# Antibody Fv mutants against Tannerella ZapA

The binder, an antibody Fv, covers a mostly helical surface of the Tannerella cell division protein ZapA, where basic residues and glutamines lead into an aromatic patch and a neighbouring loop.

Target: MKGDEFIIHLEIAGKQYPVKIRRGDERTEQRAREAAKRVQQMYLQRKAYFSKSLDDKDLLAMVAVQLAMDMIPLEEKNDTQPFVEKIQQWTERLEHYLKER

Starting design: VH: EVQLQESGPSLVKPSQTLSLTCSVTGDSSSNLPDSWIRKFPGNKLEYMGYIVYSGETDYHPSLKSRISITRDTSKNQYYLQLNSVTTEDTATYYCASGFGDVWGAGTTVTVSS VL: DIVLTQSPATLSVTPGDSVSLSCRASQSVDDVLHWYQQKSHESPRLLIKYADILASGIPSRFSGSGSGTDFTLSINSVETEDFGMYFCQQPLEFPFTFGGGTKLEIK

In silico complex, binder last:
């Protein structure tokens, strides 16, 4: 085996795309294959609706937009700043309470 | 969040035209087309057809001679017209967004003399 | 047309049981297969999309598996609100088709 990387091929819309994966990084390989599978699923479904008027580039652009629309709410949910602020408020209230004794 | 609501007659006589309206409110969460689906007595579901935002349509082959789906984007509505109905068209009719992410409440249409 | 065959037609179970519902396609649909739940007097609700992806807001006791022609919806520890009809759908090849349904009912 040569080098620390190998190439996998992801199939999307009838074409193959090479991606370099570091040997032993099974999590990244699994995520790459799952991502390609999901893109392919969404592409096939849109192709069933739009194949008369849209080519593969347009269909994949629609898929990309939908994935971005799905991702935005998930990024908003992962914001922990409100929790940090609440914890700070409780800490300040506890310190005040203890100080008055 | 998208909400769909069907409206139209609950009773239609044989040989007449069934006309239904789907009113759409809220923000869409999908870039798929809008569709009509019906459920027959006995729980059989049939995907009747769809309309994409450009106005293109496709219809179930068994219905294509008598179905029309149209849209009025200024009213956020789309429509089903089914000509020459028979008692076999008795069903609950649903509008749905995309491939069924969101469904309307459904409207039961009976075709009877 | 792609025919979807669901089995069994009826499942009678006690709350707390785990169950599996089958959907078989007459030709490959890859993994473009969706599952819907319809309770009495309600509209269908999307449960699983693309064979194994849980739809938004659906409890984790629901899961899906399969690809090609054989698909399974699993419910781990059935709850009383889960009783109703379950349909599979292929939206891959027009005309899009549904299975005949499986009725999940209390024993």
């Amino acid at each position: 085996m040569k080098g620390d990387e190998f190439i996998i091929h992801l199939e999307i819309a009838g074409k193959q795309y090479p991606v370099k994966i570091r040997r032993g990084d099974e999590r990244t390989e699994q995520r790459a294959r799952e991502a390609a599978k999901r893109v392919q699923q969404m592409y096939l479904q849109r192709k069933a609706y739009f194949s008369k008027s849209l080519d593969d580039k347009d269909l994949l652009a629609m898929v990309a937009v939908q994935l971005a629309m799905d991702m935005i709410p998930l990024e908003e949910k992962n914001d922990t700043q409100p929790f940090v602020e609440k914890i700070q408020q409780w800490t300040e209230r506890l310190e005040h309470y203890l100080k008055e004794r | 969040e998208v909400q769909l609501q069907e409206s139209g007659p609950s009773l239609v006589k044989p040989s007449q035209t069934l006309s239904l309206t789907c009113s759409v409110t809220g923000d869409s969460s999908s870039n798929l087309p809008d569709s009509w689906i019906r459920k027959f007595p006995g729980n059989k579901l049939e995907y009747m057809g769809y309309i994409v935002y450009s106005g293109e349509t496709d219809y179930h082959p068994s219905l294509k001679s008598r179905i029309s789906i149209t849209r009025d984007t200024s009213k956020n509505q789309y429509y089903l017209q089914l000509n020459s109905v028979t008692t076999e068209d008795t069903a609950t009719y649903y509008c749905a967004s995309g491939f069924g992410d969101v469904w309307g409440a459904g409207t039961t249409v009976t075709v009877s003399s | 047309d792609i025919v979807l065959t669901q089995s069994p037609a009826t499942l009678s179970v006690t709350p707390g049981d785990s169950v599996s519902l089958s959907c078989r396609a007459s030709q490959s649909v890859d993994d473009v297969l969706h599952w819907y739940q319809q309770k009495s007097h309600e509209s269908p609700r999307l449960l699983i999309k693309y064979a194994d992806i849980l739809a938004s807001g659906i409890p984790s006791r629901f899961s899906g598996s399969g690809s090609g022609t054989d698909f399974t919806l699993s419910i781990n520890s059935v709850e009383t609100e889960d009783f109703g009809m379950y349909f599979c759908q292929q939206p891959l090849e027009f005309p899009f088709t549904f299975g005949g349904g499986t009725k999940l009912e209390i024993k």

H: and L: mark the binder's heavy and light chains, each numbered sequentially, and target residues have no prefix. The light chain mainly covers K37 to A48, and the heavy chain Q45 to S53. All structures and outcomes here come from computation, not measurement. Each mutant builds on the parent sequence, the best design so far, which changes only where stated.

## 1. L:F96L

L:F96, in CDR-L3, rests against A48 and Y49. With L:F96L, predicted binding suffers. Leucine keeps Y49 but loses A48, suggesting that the ring is needed to span both.

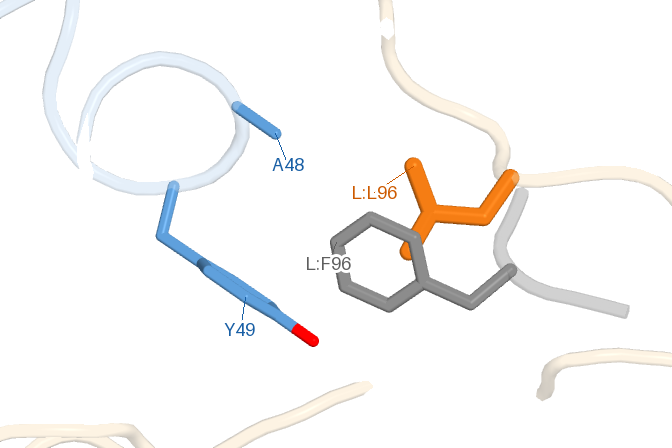
L:F96L beside A48 and Y49, with the old side chain gray, the new one orange and target residues blue. These views use one predicted model apiece and draw its polar contacts as dashes; only those that persist from model to model count as bonds in the text.

## 2. H:N31V/L:F96L

The same leucine is paired with a change at H:N31, which hydrogen-bonds to R46 and, through its backbone, Q66. Modeling suggests that the binder retains its affinity. Valine trades those bonds for packing against E95 and L98, which may offset the leucine's cost.

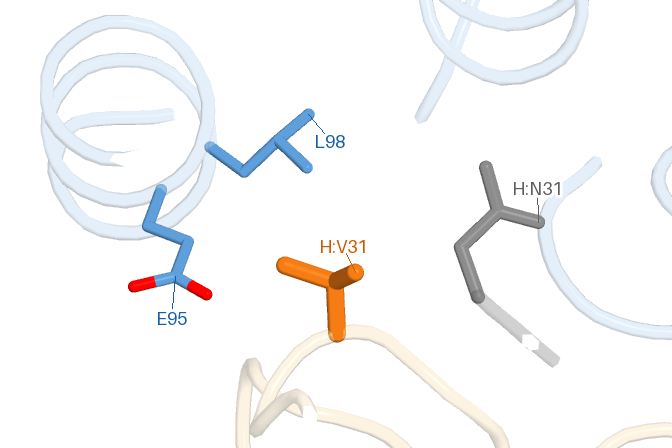
H:N31V with E95 and L98, the old binder overlaid on the new pose.

## 3. H:G98I

H:G98, in CDR-H3, only grazes Y49. With isoleucine here, the target is expected to find the Fv a far looser partner. The complex cannot be placed reliably, possibly because the loop has no room for a branched side chain.

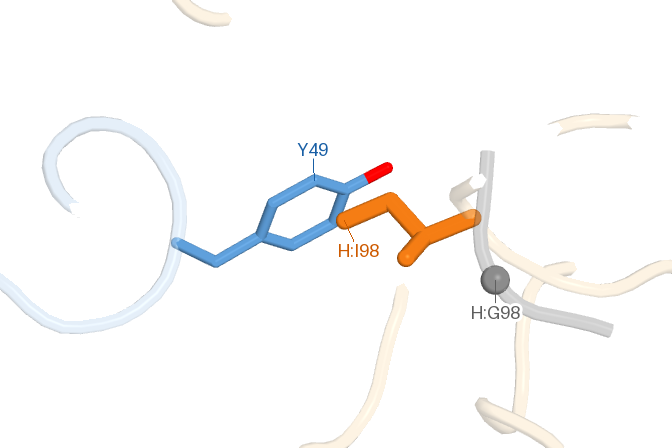
H:G98I near Y49, overlaid on the parent's pose.

## 4. H:S30K/H:Y50R

H:S30 brushes Q66, while H:Y50 lies against Y49 and hydrogen-bonds to its backbone. The prediction is a far worse binder, with no dependable binding mode. Losing the tyrosine or adding positive charge near a basic surface could each be responsible.

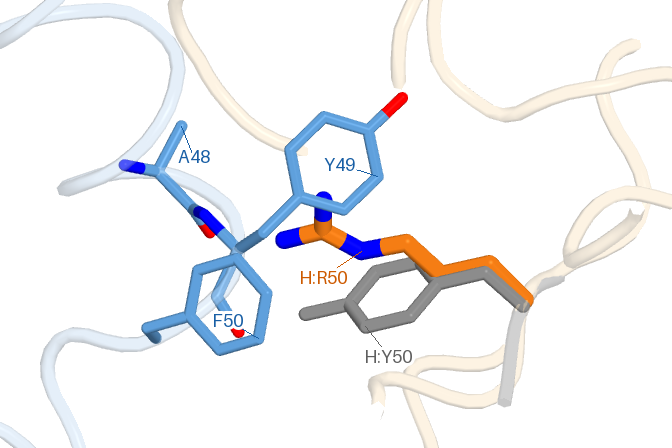
H:Y50R with A48, Y49 and F50, overlaid on the parent's pose.

## 5. L:I53Q

L:I53, in CDR-L2, leans on R38. L:I53Q is a predicted gain for binding and enters the parent sequence. Glutamine hydrogen-bonds to Q41, and this polar edge may prefer a side chain with a polar group to a purely aliphatic one.

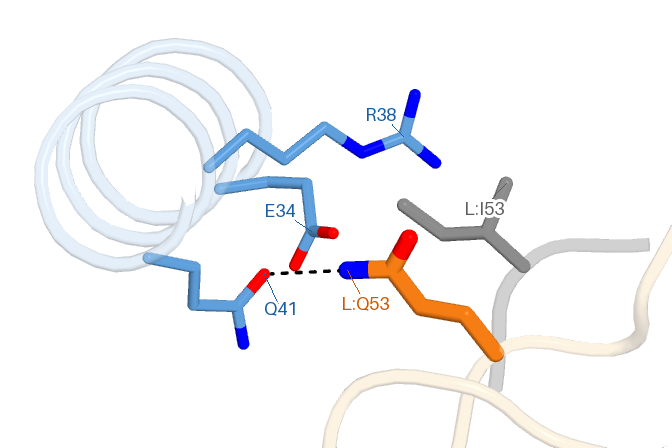
L:I53Q with E34, R38 and Q41.

## 6. L:F96L

In the updated parent sequence, L:F96 still covers A48 and Y49. On substituting leucine, computed binding suffers. A48 is again lost, and hydrogen bonds gained by H:S29 and H:N31 apparently cannot compensate.

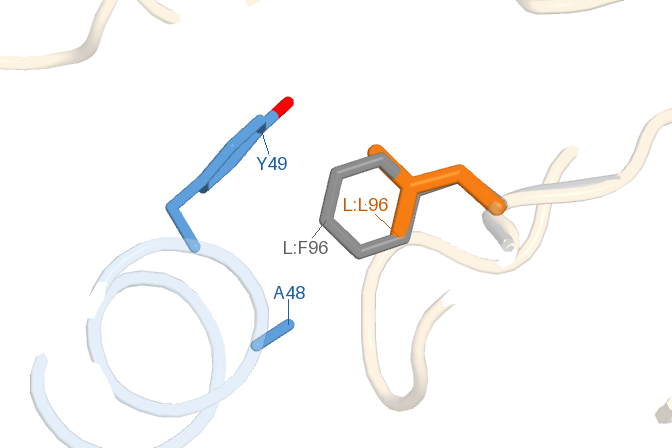
L:F96L with A48 and Y49, the old binder overlaid on the new pose.

## 7. H:V52I/L:D31L

H:V52 in CDR-H2 touches F50, and L:D31 in CDR-L1 contacts and hydrogen-bonds to Q41. Modeling suggests that the binder gains affinity, and both mutations are carried forward. Isoleucine stays on F50, while leucine lies along K37 and Q41. H:P33 also reaches F50, and L:D30 meets L44. Broader nonpolar packing probably helps, though neither mutation can be credited alone.

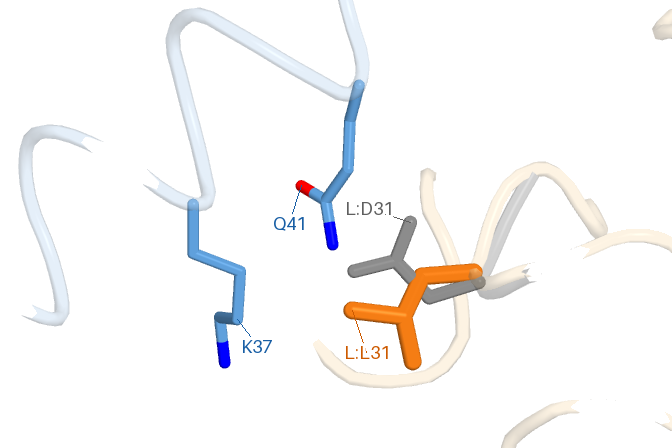
L:D31L with K37 and Q41, the old binder overlaid on the new pose.

## 8. L:D52A/L:F96I

L:D52 forms a salt bridge with K37, and L:F96 spans A48 and Y49. These mutations are expected to make the Fv a looser partner. Alanine gives up the bridge and isoleucine holds only Y49, so either may contribute. The H:Y47 hydrogen bond to Y49 also disappears, as do the H:F99 backbone bond to Q45 and contact with F50.

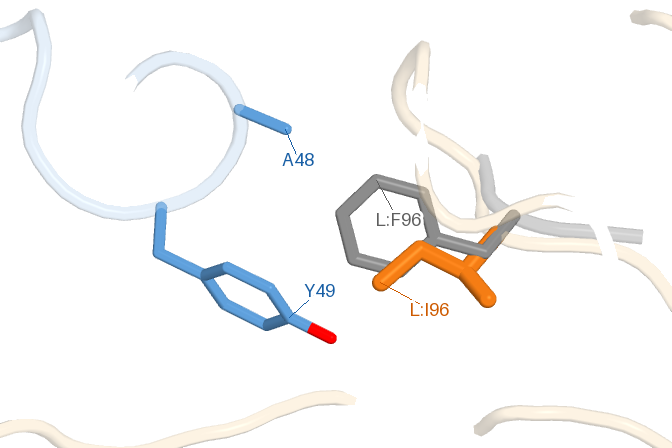
L:F96I with A48 and Y49.

## 9. L:Q53L/L:F96K

L:Q53 hydrogen-bonds to Q41, and L:F96 sits on A48 and Y49. This mutant is modelled as a worse binder. Leucine merely skims R38, lysine misses A48, and the heavy chain loses the same contacts as in mutant 8. Both the missing amide and a charge at a packing site are plausible causes.

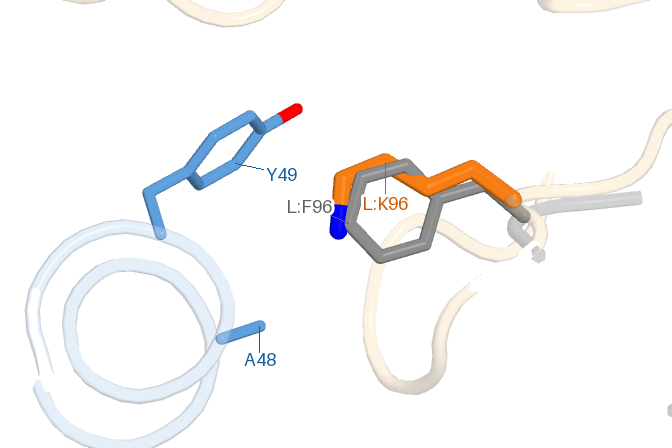
L:F96K with A48 and Y49.

## 10. H:P33V/L:F94Q

H:P33 in CDR-H1 contacts Y49 and F50, whereas L:F94 in CDR-L3 has no consistent partner. The pair is a computed gain for binding and joins the parent sequence. Valine keeps both aromatics, and glutamine hydrogen-bonds to the A48 backbone. H:L32 gains M62 and L:V32 gains Q45, although H:F99 loses its backbone bond to Q45. The benefit may come from the new bond, the added packing or both.

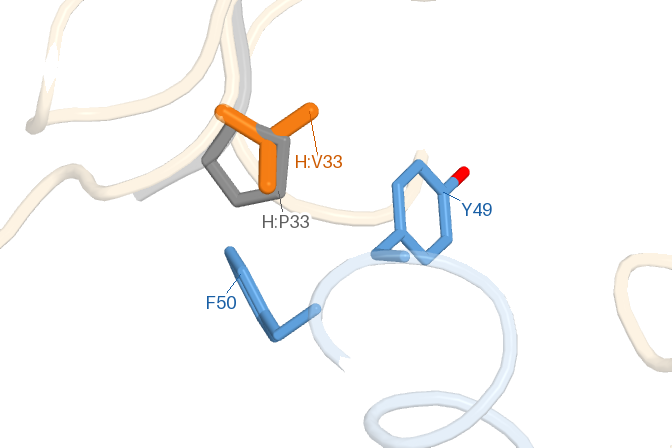
H:P33V with Y49 and F50.

## 11. H:Y53F/L:P91G

H:Y53 rests on F50, and L:P91 on Q45. Under this pair, predicted binding is essentially unaffected. Phenylalanine adds L54, while glycine is left with faint contact to Q45 and A48. Neither the hydroxyl nor the proline ring seems essential.

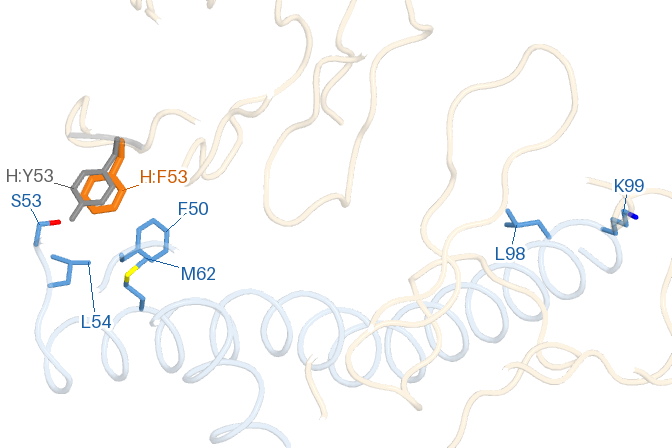
H:Y53F with nearby residues including F50, S53 and L54.

## 12. L:V32M/L:P91R

L:V32 nestles among Q41, L44 and Q45, and L:P91 also touches Q45. Modeling suggests that the binder loses affinity. Methionine drops Q41 and arginine hardly engages the target. L:H34 loses its hydrogen bond to Q45, and L:Y50 leaves M42. One or both longer side chains may crowd this area.

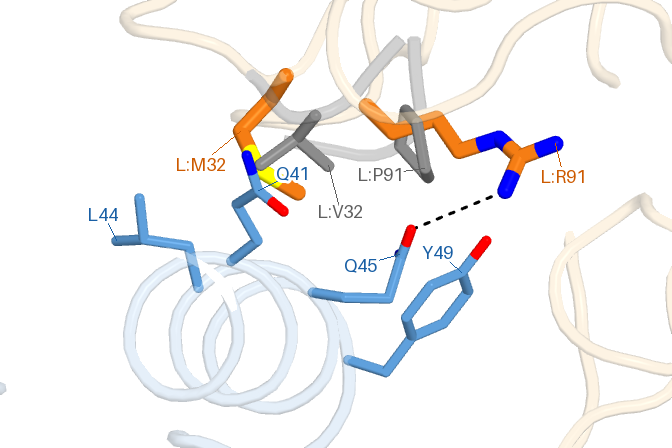
L:V32M/L:P91R with Q41, L44, Q45 and Y49.

## 13. H:Y53F/L:F96L

H:Y53 contacts F50, and L:F96 contacts A48 and Y49. The target is predicted to hold this mutant more loosely. H:F53 picks up L54, but leucine again loses A48, the likelier cause given mutants 1 and 6.

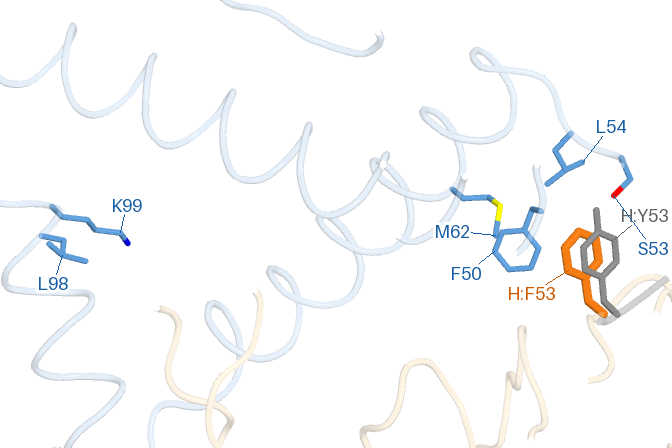
H:Y53F with surrounding residues including F50, L54 and M62.

## 14. H:S54N/L:D30N

H:S54 makes no lasting contact, and L:D30 lies against L44. The prediction is a roughly neutral change. H:N54 just brushes S53, L:N30 keeps L44, and H:E56 slips off K52. The aspartate's charge seems dispensable.

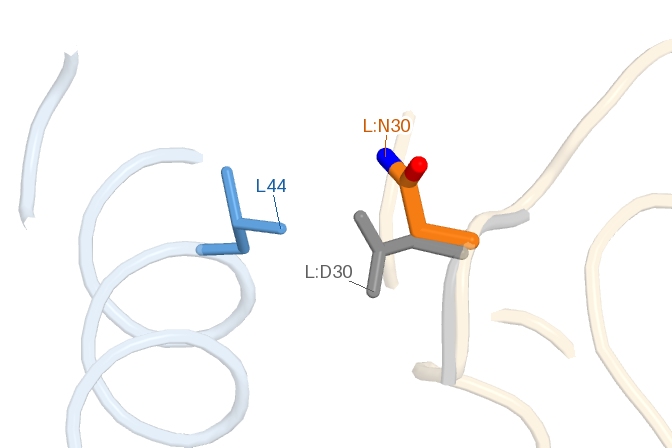
L:D30N beside L44.

## 15. H:Y53K/H:F99W

H:Y53 touches F50, while H:F99 in CDR-H3 sits among Q45, R46, Y49 and F50. The pair is a predicted loss for binding. Tryptophan keeps those neighbours and adds M62, but lysine disengages and H:E56 leaves K52. Lost packing on F50 or the larger ring could be at fault.

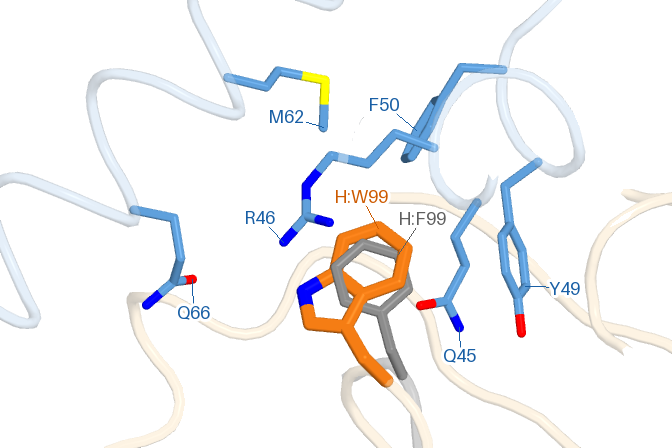
H:F99W with Q45, R46, Y49, F50, M62 and Q66.

## 16. H:F99H/L:L92I

H:F99 contacts Q45, R46, Y49 and F50, and L:L92 contacts L44. With these mutations, computed binding suffers. Histidine hydrogen-bonds to Q45 and R46 but loses F50, isoleucine keeps L44, and L:V32 leaves Q45. The new polar bonds may not repay the lost packing, although the isoleucine could also matter.

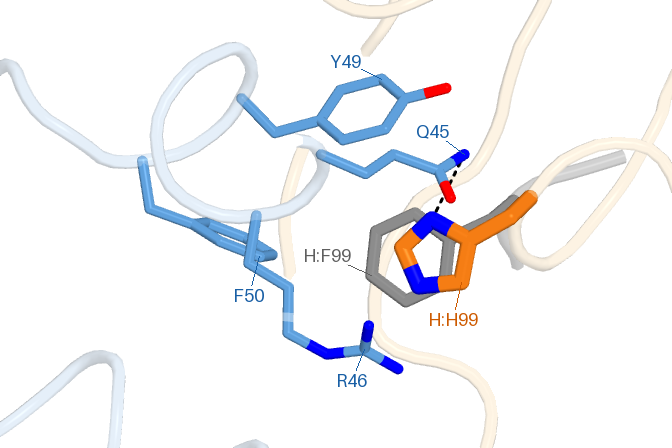
H:F99H with Q45, R46, Y49 and F50.

## 17. L:Q53Y/L:P91T

In the current parent sequence, L:Q53 lies against R38 and L:P91 against Q45. The target is expected to bind this mutant about as tightly. Tyrosine, which also carries a polar group, keeps R38. Threonine hydrogen-bonds to Q45, while H:L32 loses M62. Both positions appear to allow some variety.

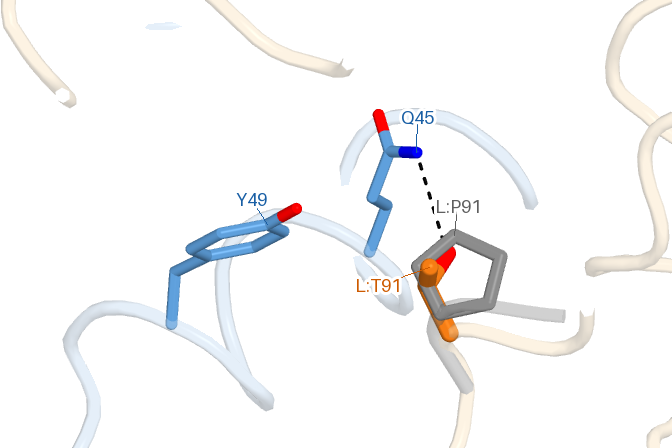
L:P91T with Q45 and Y49.

## 18. L:P91G

L:P91, resting on Q45, now changes alone. L:P91G is modelled as roughly binding-neutral. Glycine scarcely reaches Q45 and A48, so the proline's packing probably contributes little.

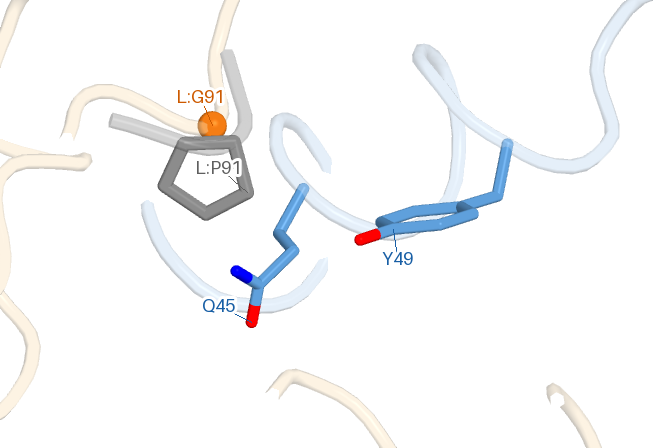
L:P91G with Q45 and Y49.

## The resulting design

The best design is mutant 10, which carries H:P33V/H:V52I/L:D31L/L:I53Q/L:F94Q. It is predicted to bind far better than the start, with moderate confidence in the modelled interface.

Final design: VH: EVQLQESGPSLVKPSQTLSLTCSVTGDSSSNLVDSWIRKFPGNKLEYMGYIIYSGETDYHPSLKSRISITRDTSKNQYYLQLNSVTTEDTATYYCASGFGDVWGAGTTVTVSS VL: DIVLTQSPATLSVTPGDSVSLSCRASQSVDLVLHWYQQKSHESPRLLIKYADQLASGIPSRFSGSGSGTDFTLSINSVETEDFGMYFCQQPLEQPFTFGGGTKLEIK

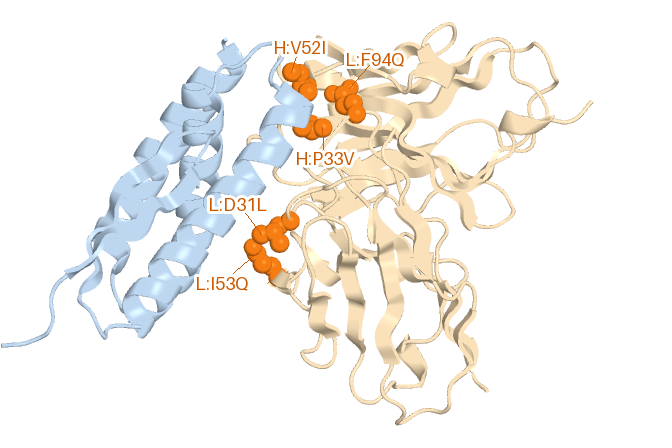
The final complex, with the target pale blue, the binder pale orange and side chains that differ from the start as orange spheres.

## What the predictions favor

The predictions favor aromatic and branched nonpolar side chains around A48, Y49 and F50. L:F96 has the clearest support, and H:F99, H:Y50, H:Y53, H:V33 and H:I52 complete the enclosure. Hydrogen bonds from H:Y47, H:Y50 and L:Q94 accompany this packing.

From K37 to Q45, they favor aliphatic packing from L:L31, L:V32 and L:L92, hydrogen bonds to Q45 from L:H34 and L:Y50, and a polar group at L:53. The acids L:D52 and H:D58 pair with K37 and K52, though neither is tested alone. L:91 tolerates small residues.

The main things to avoid are replacing the ring at L:96 and adding bulk at H:98. On the weaker evidence of paired mutations, the predictions also disfavor new lysines or arginines at the interface, a longer side chain at L:32, and tryptophan or histidine at H:99.